Fitting an antibody to a charged patch on dihydroneopterin aldolase

This site on dihydroneopterin aldolase posed a mixed chemical problem. Arginines and glutamates sat side by side on a short helix and the loops around it, interspersed with prolines, a leucine and aromatic rings. Covering nonpolar groups usually favors binding, but stripping water from the charges next to them is costly unless the binder supplies new partners.

The target sequence was: MSLDRIILRGMQFYGFHGVNPEERRLGQPFIVDLEAELDLATAGESDRLQDTVSYTHLYRVVKTVVEGEPRNLLENAASAIARGVFDQHPAVQAVRVRVQKPRPPIRGSVVEAAEVDIYRTRDDWRQFGSTVVTS

The starting antibody Fv was: VH: QVQLQQSGPRLVRPSQTLSLTCAISGDSISKRRVEWSWIRQSPSRGLEWLGRTFYFRIWINDYAVSVKSRITVNPDTSRNQFTLQLNSVTPEDTALYYCARTEYSEDNSEDEYWGQGTLVTVSS VL: QSALTQPASVSGSPGQSITISCTGTSSLFRNEWDLTWYQQHPDKAPKVLLYYANKRASGVSSRFSGSKSGNTASLTISGLQAEDQADYHCSSALGSKGLVFGGGTKLTVL

Folding the sequences together gives this model.
């Protein structure tokens, strides 16, 4: 039951996500990893681009979210990336998204990074898309 | 005490470049957690943010979409000042121009100061 | 056409409380930390009254308060005084896209 993966590691962006004023006004670097799970057997045999999912198109989904409207939480940015992948790439059955802010502005502390790591299947996305209640 | 002193011509002809200077005293233009902005005000459009510069490992500039093709904001560390250049001006660029300094403290407080304003008229 | 909508004018009598609204889209109001209120007297530069929707700038009277509910920010002035007669502007920050200002509200103290 394991699927093959297309993996984009270490994608770097400048963004404005966070709940602290400096983060929202001046911004900071973000690093994103994306793993898209799908069946690659057909593309492995055909050697045709239309039989796979373009890593360039996956990169653009991530870029659109991270460089888009400022979000409060890394969890929200990561979920928006997962949603964008599912909406635009029907062949993708699951995604793992890691969003990292290096050197986060945590007062009085020194940490190397803060990171969220989420895993979503297409079935999970359908349930959230159908029944999400926002406050 | 930090002060912002604006200077520059008050009359500019259409199609020329509007150039204004904001000199900083009592603080360094390279200070962390500080942005340096240009804003203008006119009766027809009210307050409009034009652009900013700030230092975060490198100099970062951001510009309003409405003027992005015509604007440059330049920091000058040797003179401790920053400038606005707006190319190809028209009478629609007639406005009161302000520079501003905004500091974001570690305790999440904010201090913002505006210069005195410079009325620039674009006319033949 | 401002993306932030304020009433063009409001008025009140000395001692009363008044509220000035600022309404925009959900993206402009996602975080209260993006919201600022300015006071501008005639022939003066704008001065920050409230930042982060409800925090008073240094030296600002406690008569000024702010709140946010949904896509609306509100500036409330209690105990209205003659010197409160001014223009009031709201703004929202959009990161590298800069600031969006409301059209401004002229407050008259009668």
């Amino acid at each position: 039951m394991s699927l093959d993966r297309i993996i984009l590691r270490g994608m770097q962006f400048y963004g404005f996500h966070g709940v602290n004023p400096e983060e929202r006004r001046l911004g900071q670097p973000f690093i994103v990893d994306l793993e898209a799970e799908l069946d690659l057997a057909t593309a492995g045999e055909s050697d045709r681009l239309q039989d796979t999912v373009s890593y360039t198109h996956l990169y653009r989904v991530v870029k659109t979210v991270v460089e888009g409207e400022p979000r409060n939480l890394l969890e929200n940015a990561a979920s928006a990336i997962a949603r964008g992948v599912f909406d635009q790439h029907p062949a993708v059955q699951a995604v793992r998204v890691r969003v990292q802010k290096p050197r986060p502005p945590i007062r009085g502390s020194v940490v190397e990074a803060a990171e969220v790591d989420i895993y979503r299947t297409r079935d999970d996305w359908r349930q959230f898309g159908s029944t999400v209640v926002t406050s | 005490q930090v002060q912002l002193q604006q200077s520059g011509p008050r009359l500019v002809r259409p199609s020329q470049t509007l150039s204004l200077t904001c000199a900083i005293s009592g603080d360094s233009i390279s200070k962390r957690r500080v942005e340096w902005s240009w804003i203008r005000q006119s009766p027809s459009r009210g307050l409009e943010w034009l652009g900013r510069t700030f230092y975060f490992r490198i100099w970062i500039n951001d510009y309003a979409v409405s003027v992005k093709s015509r604007i440059t904001v330049n920091p000058d560390t040797s003179r401790n000042q920053f400038t606005l250049q707006l190319n190809s001006v028209t009478p629609e660029d007639t406005a009161l121009y302000y520079c501003a300094r905004t500091e974001y403290s570690e305790d999440n407080s904010e201090d913002e100061y505006w210069g005195q304003g410079t009325l620039v008229t674009v006319s033949s | 056409q401002s993306a932030l909508t304020q009433p063009a004018s409001v008025s009140g009598s000395p001692g009363q409380s008044i509220t000035i609204s600022c309404t925009g889209t959900s993206s402009l109001f996602r975080n209260e930390w993006d919201l600022t209120w300015y006071q501008q007297h005639p022939d003066k530069a704008p001065k920050v009254l409230l930042y982060y929707a409800n925090k008073r700038a240094s030296g600002v009277s406690s008569r000024f308060s702010g709140s946010k509910s949904g896509n609306t920010a509100s500036l409330t002035i209690s105990g209205l005084q003659a010197e409160d007669q001014a223009d009031y502007h709201c703004s929202s920050a959009l990161g590298s896209k800069g600031l969006v200002f409301g059209g401004g509200t002229k407050l008259t103290v009668l």

Every binding verdict here rests on a computed assessment of a predicted structure, with nothing measured. Numbering runs sequentially along each chain, not by an antibody scheme. Each mutant was compared with the parent, meaning the best design up to that point.

The first mutant carried light-chain G95→A in CDR-L3, where the glycine only grazed target F16 and R24. The change appeared beneficial to predicted binding and was kept. Alanine rested against F16, while light-chain R30 lost a backbone hydrogen bond to target N72 and a close approach to the like-charged target R71. The added nonpolar contact or the eased repulsion may have helped in this background.

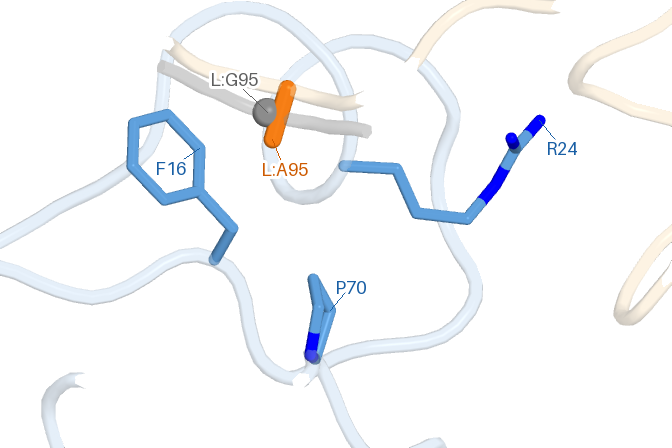
Light-chain G95→A beside target F16, R24 and P70, with the old side chain in gray, the new one in orange and target residues in blue. Here and below, any dashes link polar atoms that lie close in one sampled model; some don't hold up in repeat predictions, and the text doesn't count them.

Heavy-chain Y104→I was paired with light-chain Y52→D. The heavy-chain tyrosine had lain against target R25 and L26 and hydrogen-bonded to R25, and the light-chain one had covered target P21. This mutant was predicted to bind far worse, and the parent stayed. No reliable complex emerged, though losing two rings and putting a charge beside a proline could both have been costly.

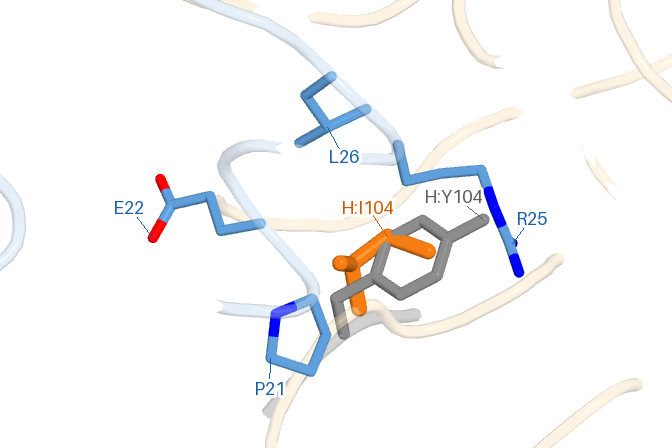
Heavy-chain Y104→I with target P21, E22, R25 and L26.

Heavy-chain Y104→F came with light-chain W33→Y. The tyrosine had contacted target R25 and L26, while the tryptophan had leaned on target R24 and hydrogen-bonded to R25 through its own backbone. Against the parent, this mutant won on predicted affinity, and both changes were carried forward. Heavy-chain F104 still covered R25 and L26 without the hydroxyl's hydrogen bond. Light-chain Y33 kept the backbone bond and lay along target V19, N20 and P21, and light-chain R30 regained its bond to target N72. A better seating of CDR-L1 is plausible, but neither change was tested alone.

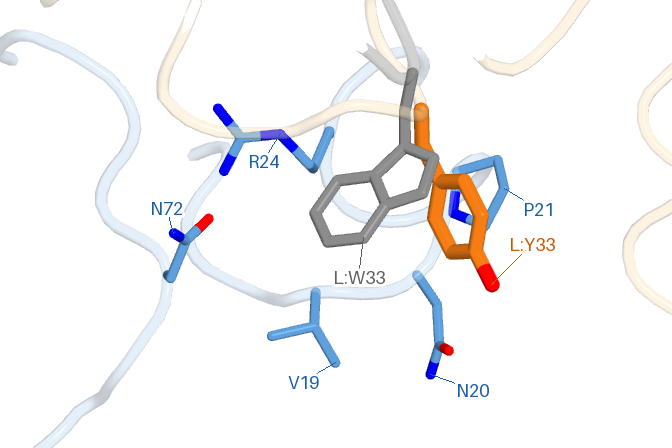
Light-chain W33→Y with target V19, N20, P21, R24 and N72.

Heavy-chain F54→W enlarged a CDR-H2 ring that had sat against target L26. In brief, the prediction was far worse, and the change was dropped. The antibody could not be placed with confidence, so crowding by the larger indole is only a guess.

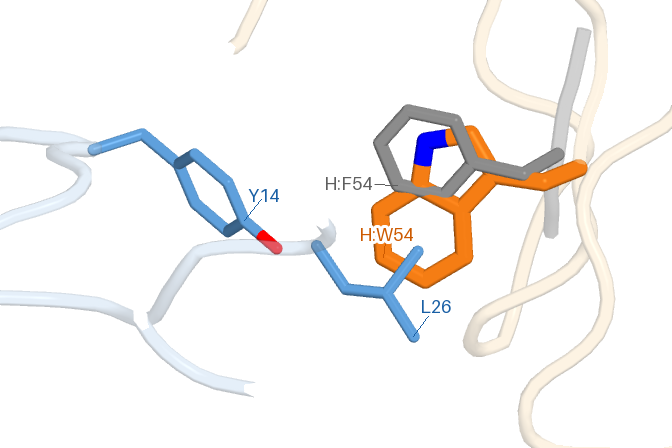
Heavy-chain F54→W with target Y14 and L26.

Light-chain N31→Q lengthened an amide side chain that had touched target R24 and hydrogen-bonded to target N72. With this change, the antibody became a weaker binder in the model, so asparagine stayed. Glutamine lost the N72 bond and only brushed R24, and neighboring light-chain R30 lost its hold on target P70 and N72. One extra methylene probably upset a closely spaced polar network.

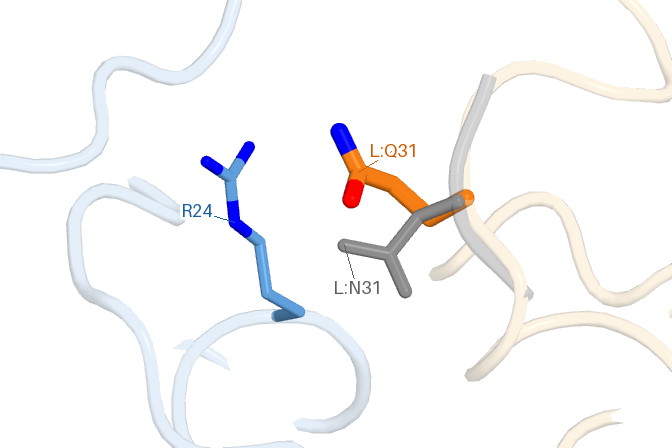
Light-chain N31→Q near target R24, with the old binder laid onto the new pose.

Light-chain A95→G removed the methyl group resting on target F16. This appeared inconsequential for predicted binding, and the parent kept its alanine. Glycine made only glancing contact with target F16, R24 and P70, and light-chain R30 lost a hydrogen bond to P70 and some contact with target N72. Alanine's earlier advantage seems to have depended on the surrounding sequence, which had since changed.

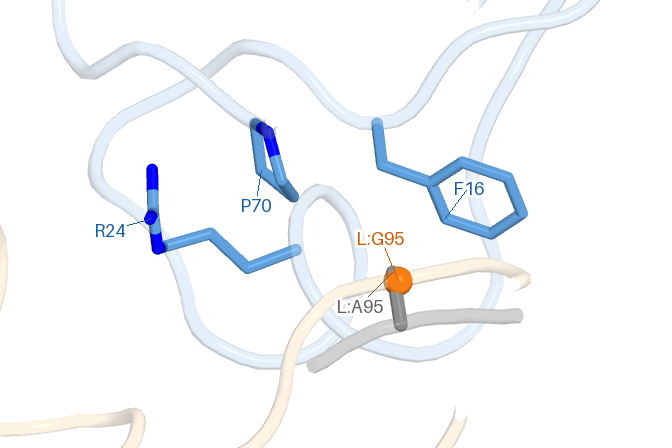
Light-chain A95→G with target F16, R24 and P70.

Light-chain R30→W and D34→A replaced two charges in CDR-L1. The arginine had formed a salt bridge with target E69 and run along target P70, R71 and N72, and the aspartate had paired with target R24. The modelled interface bound far worse, and neither change was kept. There was no trustworthy structure to inspect, but removing two complementary charges is a likely cause, perhaps compounded by the tryptophan's bulk.

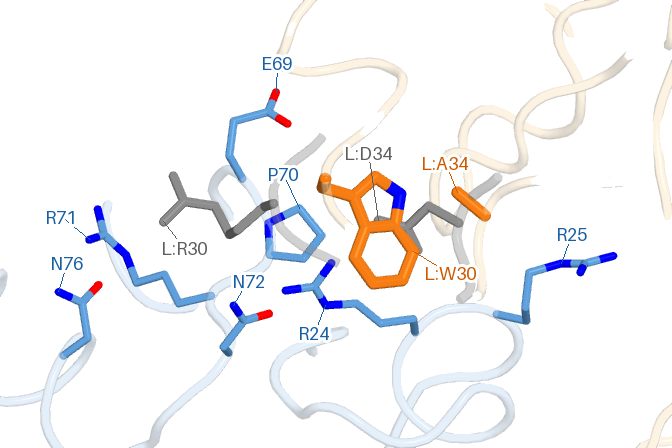
Light-chain R30→W and D34→A with target R24, R25, E69, P70, R71, N72 and N76.

Heavy-chain R52→W and F104→W introduced two tryptophans. The arginine had hydrogen-bonded to the backbone of target R25, and the phenylalanine had covered target R25 and L26. This mutant lost heavily to the parent on computed affinity and was set aside. Its binding geometry was unresolved, and either indole might have been too large for the space beside the helix.

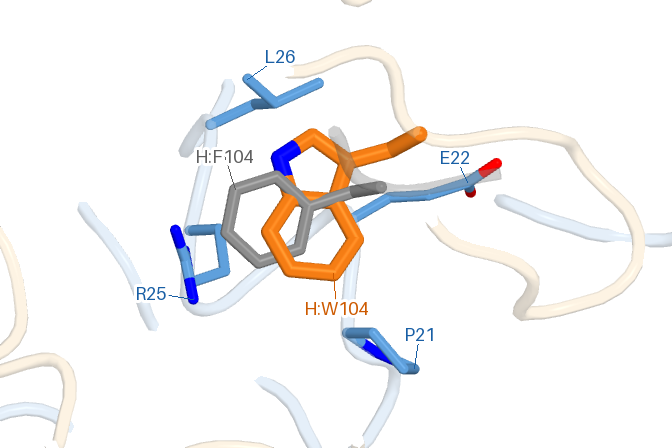
Heavy-chain F104→W with target P21, E22, R25 and L26.

Heavy-chain F54→E and F56→L exchanged two CDR-H2 rings, the first of which had met target L26 and the second target Y14 and P29. The short verdict from the prediction was much worse, leaving the parent in place. No dependable pose was found. A carboxylate next to leucine would be expensive to bury, although its effect could not be separated from that of the other change.

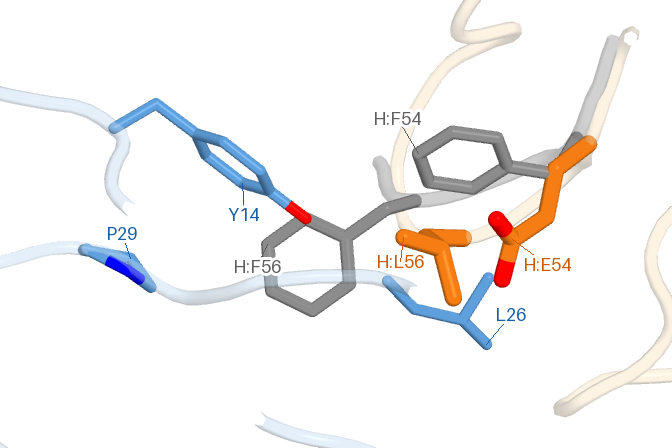
Heavy-chain F54→E and F56→L near target Y14, L26 and P29, with the mutant laid onto the earlier design's pose.

Heavy-chain F56→T was combined with light-chain A95→G. The phenylalanine had contacted target Y14 and P29, and the alanine target F16. With both changes in, the antibody became a tighter predicted binder and the new parent. Threonine only skimmed Y14, and glycine lightly touched target F16, R24 and P70. Because the glycine change alone had been neutral in the same parent, the threonine probably supplied the gain. The contacts, which became sparser, do not explain why.

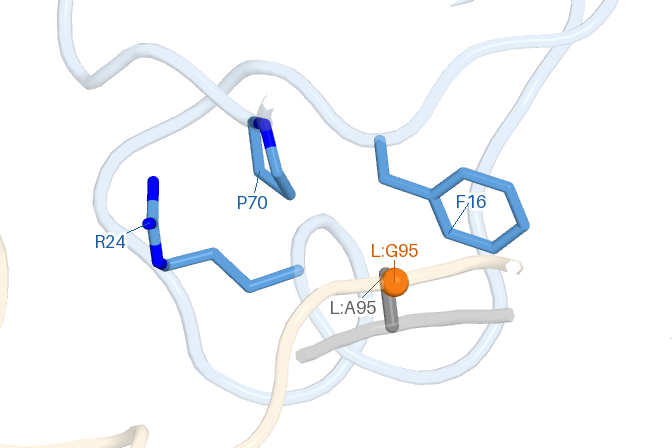
Light-chain A95→G beside target F16, R24 and P70.

Heavy-chain F54→S and R57→Q altered the ring on target L26 and an arginine lying near the like-charged target R103. Together they appeared to make no real difference to predicted binding, and the parent was retained. Neither new side chain held a consistent target contact, while heavy-chain R52 picked up target F16. Either the ring was dispensable here, or reduced repulsion and the new contact offset its loss.

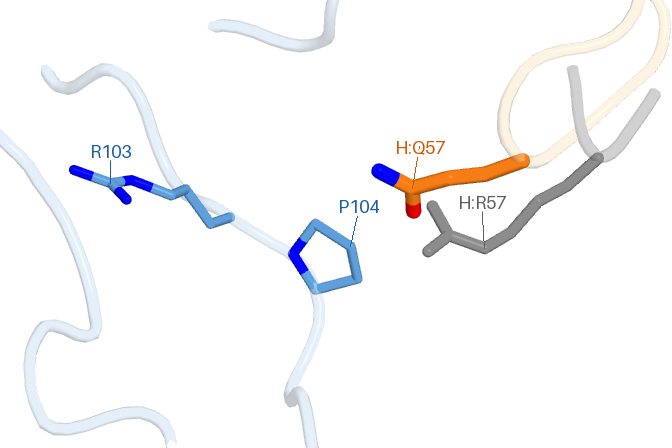
Heavy-chain R57→Q with target R103 and P104.

Light-chain L94→H and G95→I changed adjacent CDR-L3 residues. Both had just reached target P70, and the glycine had also grazed target F16 and R24. This mutant was computed to bind far worse and was discarded. Histidine found no lasting partner, isoleucine pressed against F16 and P70, and light-chain R30 lost its contacts with target R71 and N72. A branched side chain in place of glycine may have disturbed the neighboring loop, though the loss of leucine could also have mattered.

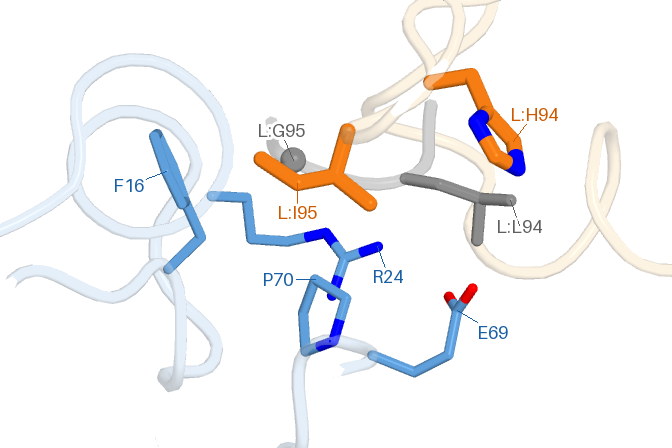
Light-chain L94→H and G95→I with target F16, R24, E69 and P70.

Heavy-chain E110→I replaced a CDR-H3 glutamate that had formed a salt bridge with target R25. The mutant beat the parent on predicted affinity and took its place. Isoleucine hardly reached R25, but other heavy-chain contacts shifted: R33 moved from target E22 to L26, R52 from the target R25 backbone to F16, and F54 from target L26 to Y14. Perhaps the salt bridge had not repaid the cost of desolvating the glutamate, or its removal let the heavy chain settle onto more nonpolar surface.

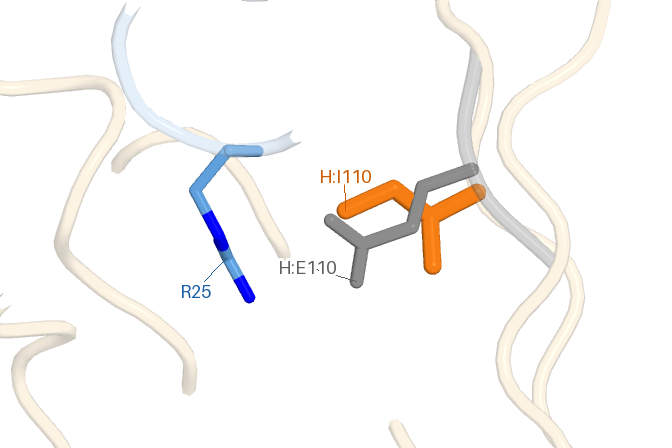
Heavy-chain E110→I near target R25, with the old binder laid onto the new pose.

Heavy-chain N108→Y came with light-chain R30→Q. The asparagine had touched target P21, while the arginine had paired with target E69, lain against target R71 and bonded through its backbone to target N72. In a word, the prediction was worse, so the parent stood. Tyrosine kept P21 and added a hydrogen bond to target N20. Glutamine kept the N72 bond but offered E69 only a hydrogen bond, and heavy-chain R52 and F54 returned to their earlier partners. The lost charge pair or that rearrangement may have outweighed the additions.

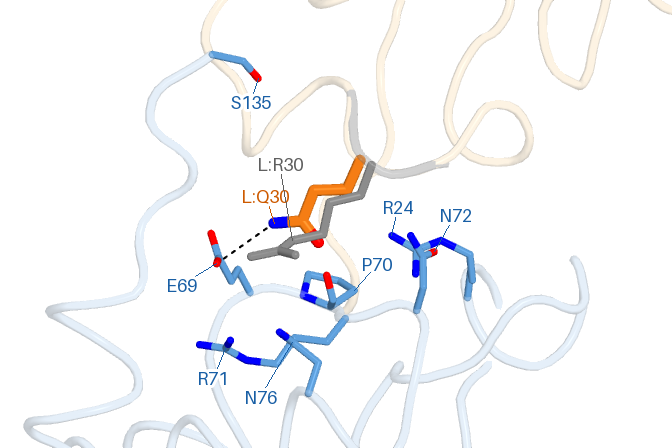
Light-chain R30→Q with nearby target residues including R24, E69, P70, R71 and N72.

Light-chain A93→G and L94→E changed residues that rested on target R25 and P70, respectively. Once they were introduced, the antibody became a far weaker predicted binder, and they were not kept. The modelling gave no convincing complex. Glycine may have loosened the loop, and glutamate would have brought a charge to a proline adjacent to the acidic target E69.

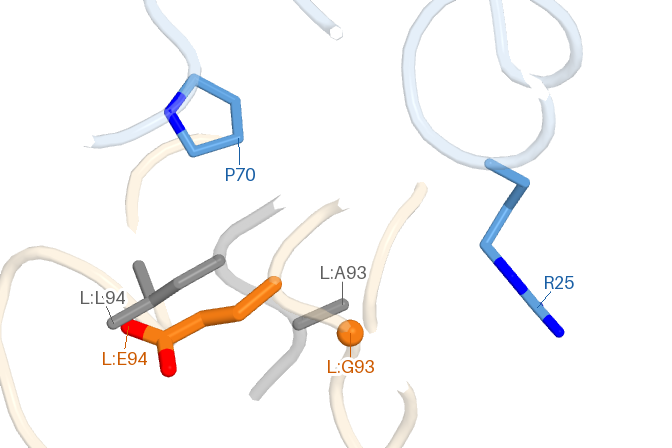
Light-chain A93→G and L94→E with target R25 and P70.

The best design overall carried heavy-chain F56→T, Y104→F and E110→I together with light-chain W33→Y, while light-chain position 95 was back to its starting glycine. It was predicted to bind far better than the start, with a confidently modelled interface.

Its sequence was: VH: QVQLQQSGPRLVRPSQTLSLTCAISGDSISKRRVEWSWIRQSPSRGLEWLGRTFYTRIWINDYAVSVKSRITVNPDTSRNQFTLQLNSVTPEDTALYYCARTEFSEDNSIDEYWGQGTLVTVSS VL: QSALTQPASVSGSPGQSITISCTGTSSLFRNEYDLTWYQQHPDKAPKVLLYYANKRASGVSSRFSGSKSGNTASLTISGLQAEDQADYHCSSALGSKGLVFGGGTKLTVL

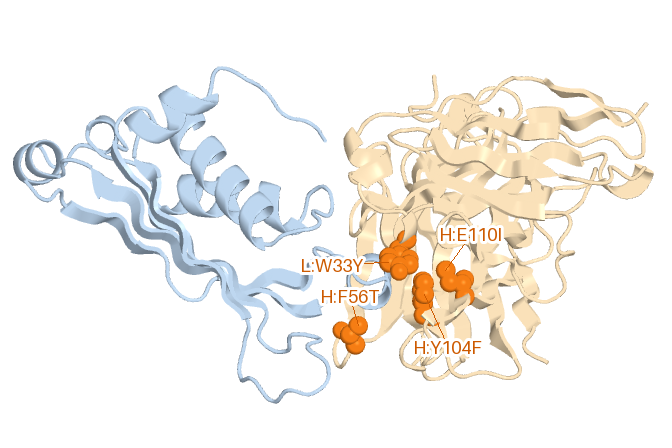
The whole final complex, with the target in pale blue, the antibody in pale orange and the side chains that differ from the start as orange spheres.

For this target, the predictions favored a precise polar fit from CDR-L1: light-chain R30 opposite target E69, light-chain D34 opposite target R24, and the short amide of light-chain N31 at target N72. Around the helix they favored single aromatic rings, with heavy-chain F104 over target R25 and L26 and light-chain Y33 and Y52 at target P21. In light-chain CDR-L3, the preferred pattern was nonpolar A93 and L94 followed by glycine or alanine. Many of these preferences came from paired changes, so they are less certain for any one position.

The predictions also favored threonine over phenylalanine at heavy-chain 56 and isoleucine over glutamate at heavy-chain 110, so not every ring contact or salt bridge earned its place. They argued against tryptophan at heavy-chain 54, a longer amide at light-chain 31, and combinations that added bulk in CDR-L3, removed the CDR-L1 charge pairs, or set acidic side chains against target P21, L26 or P70.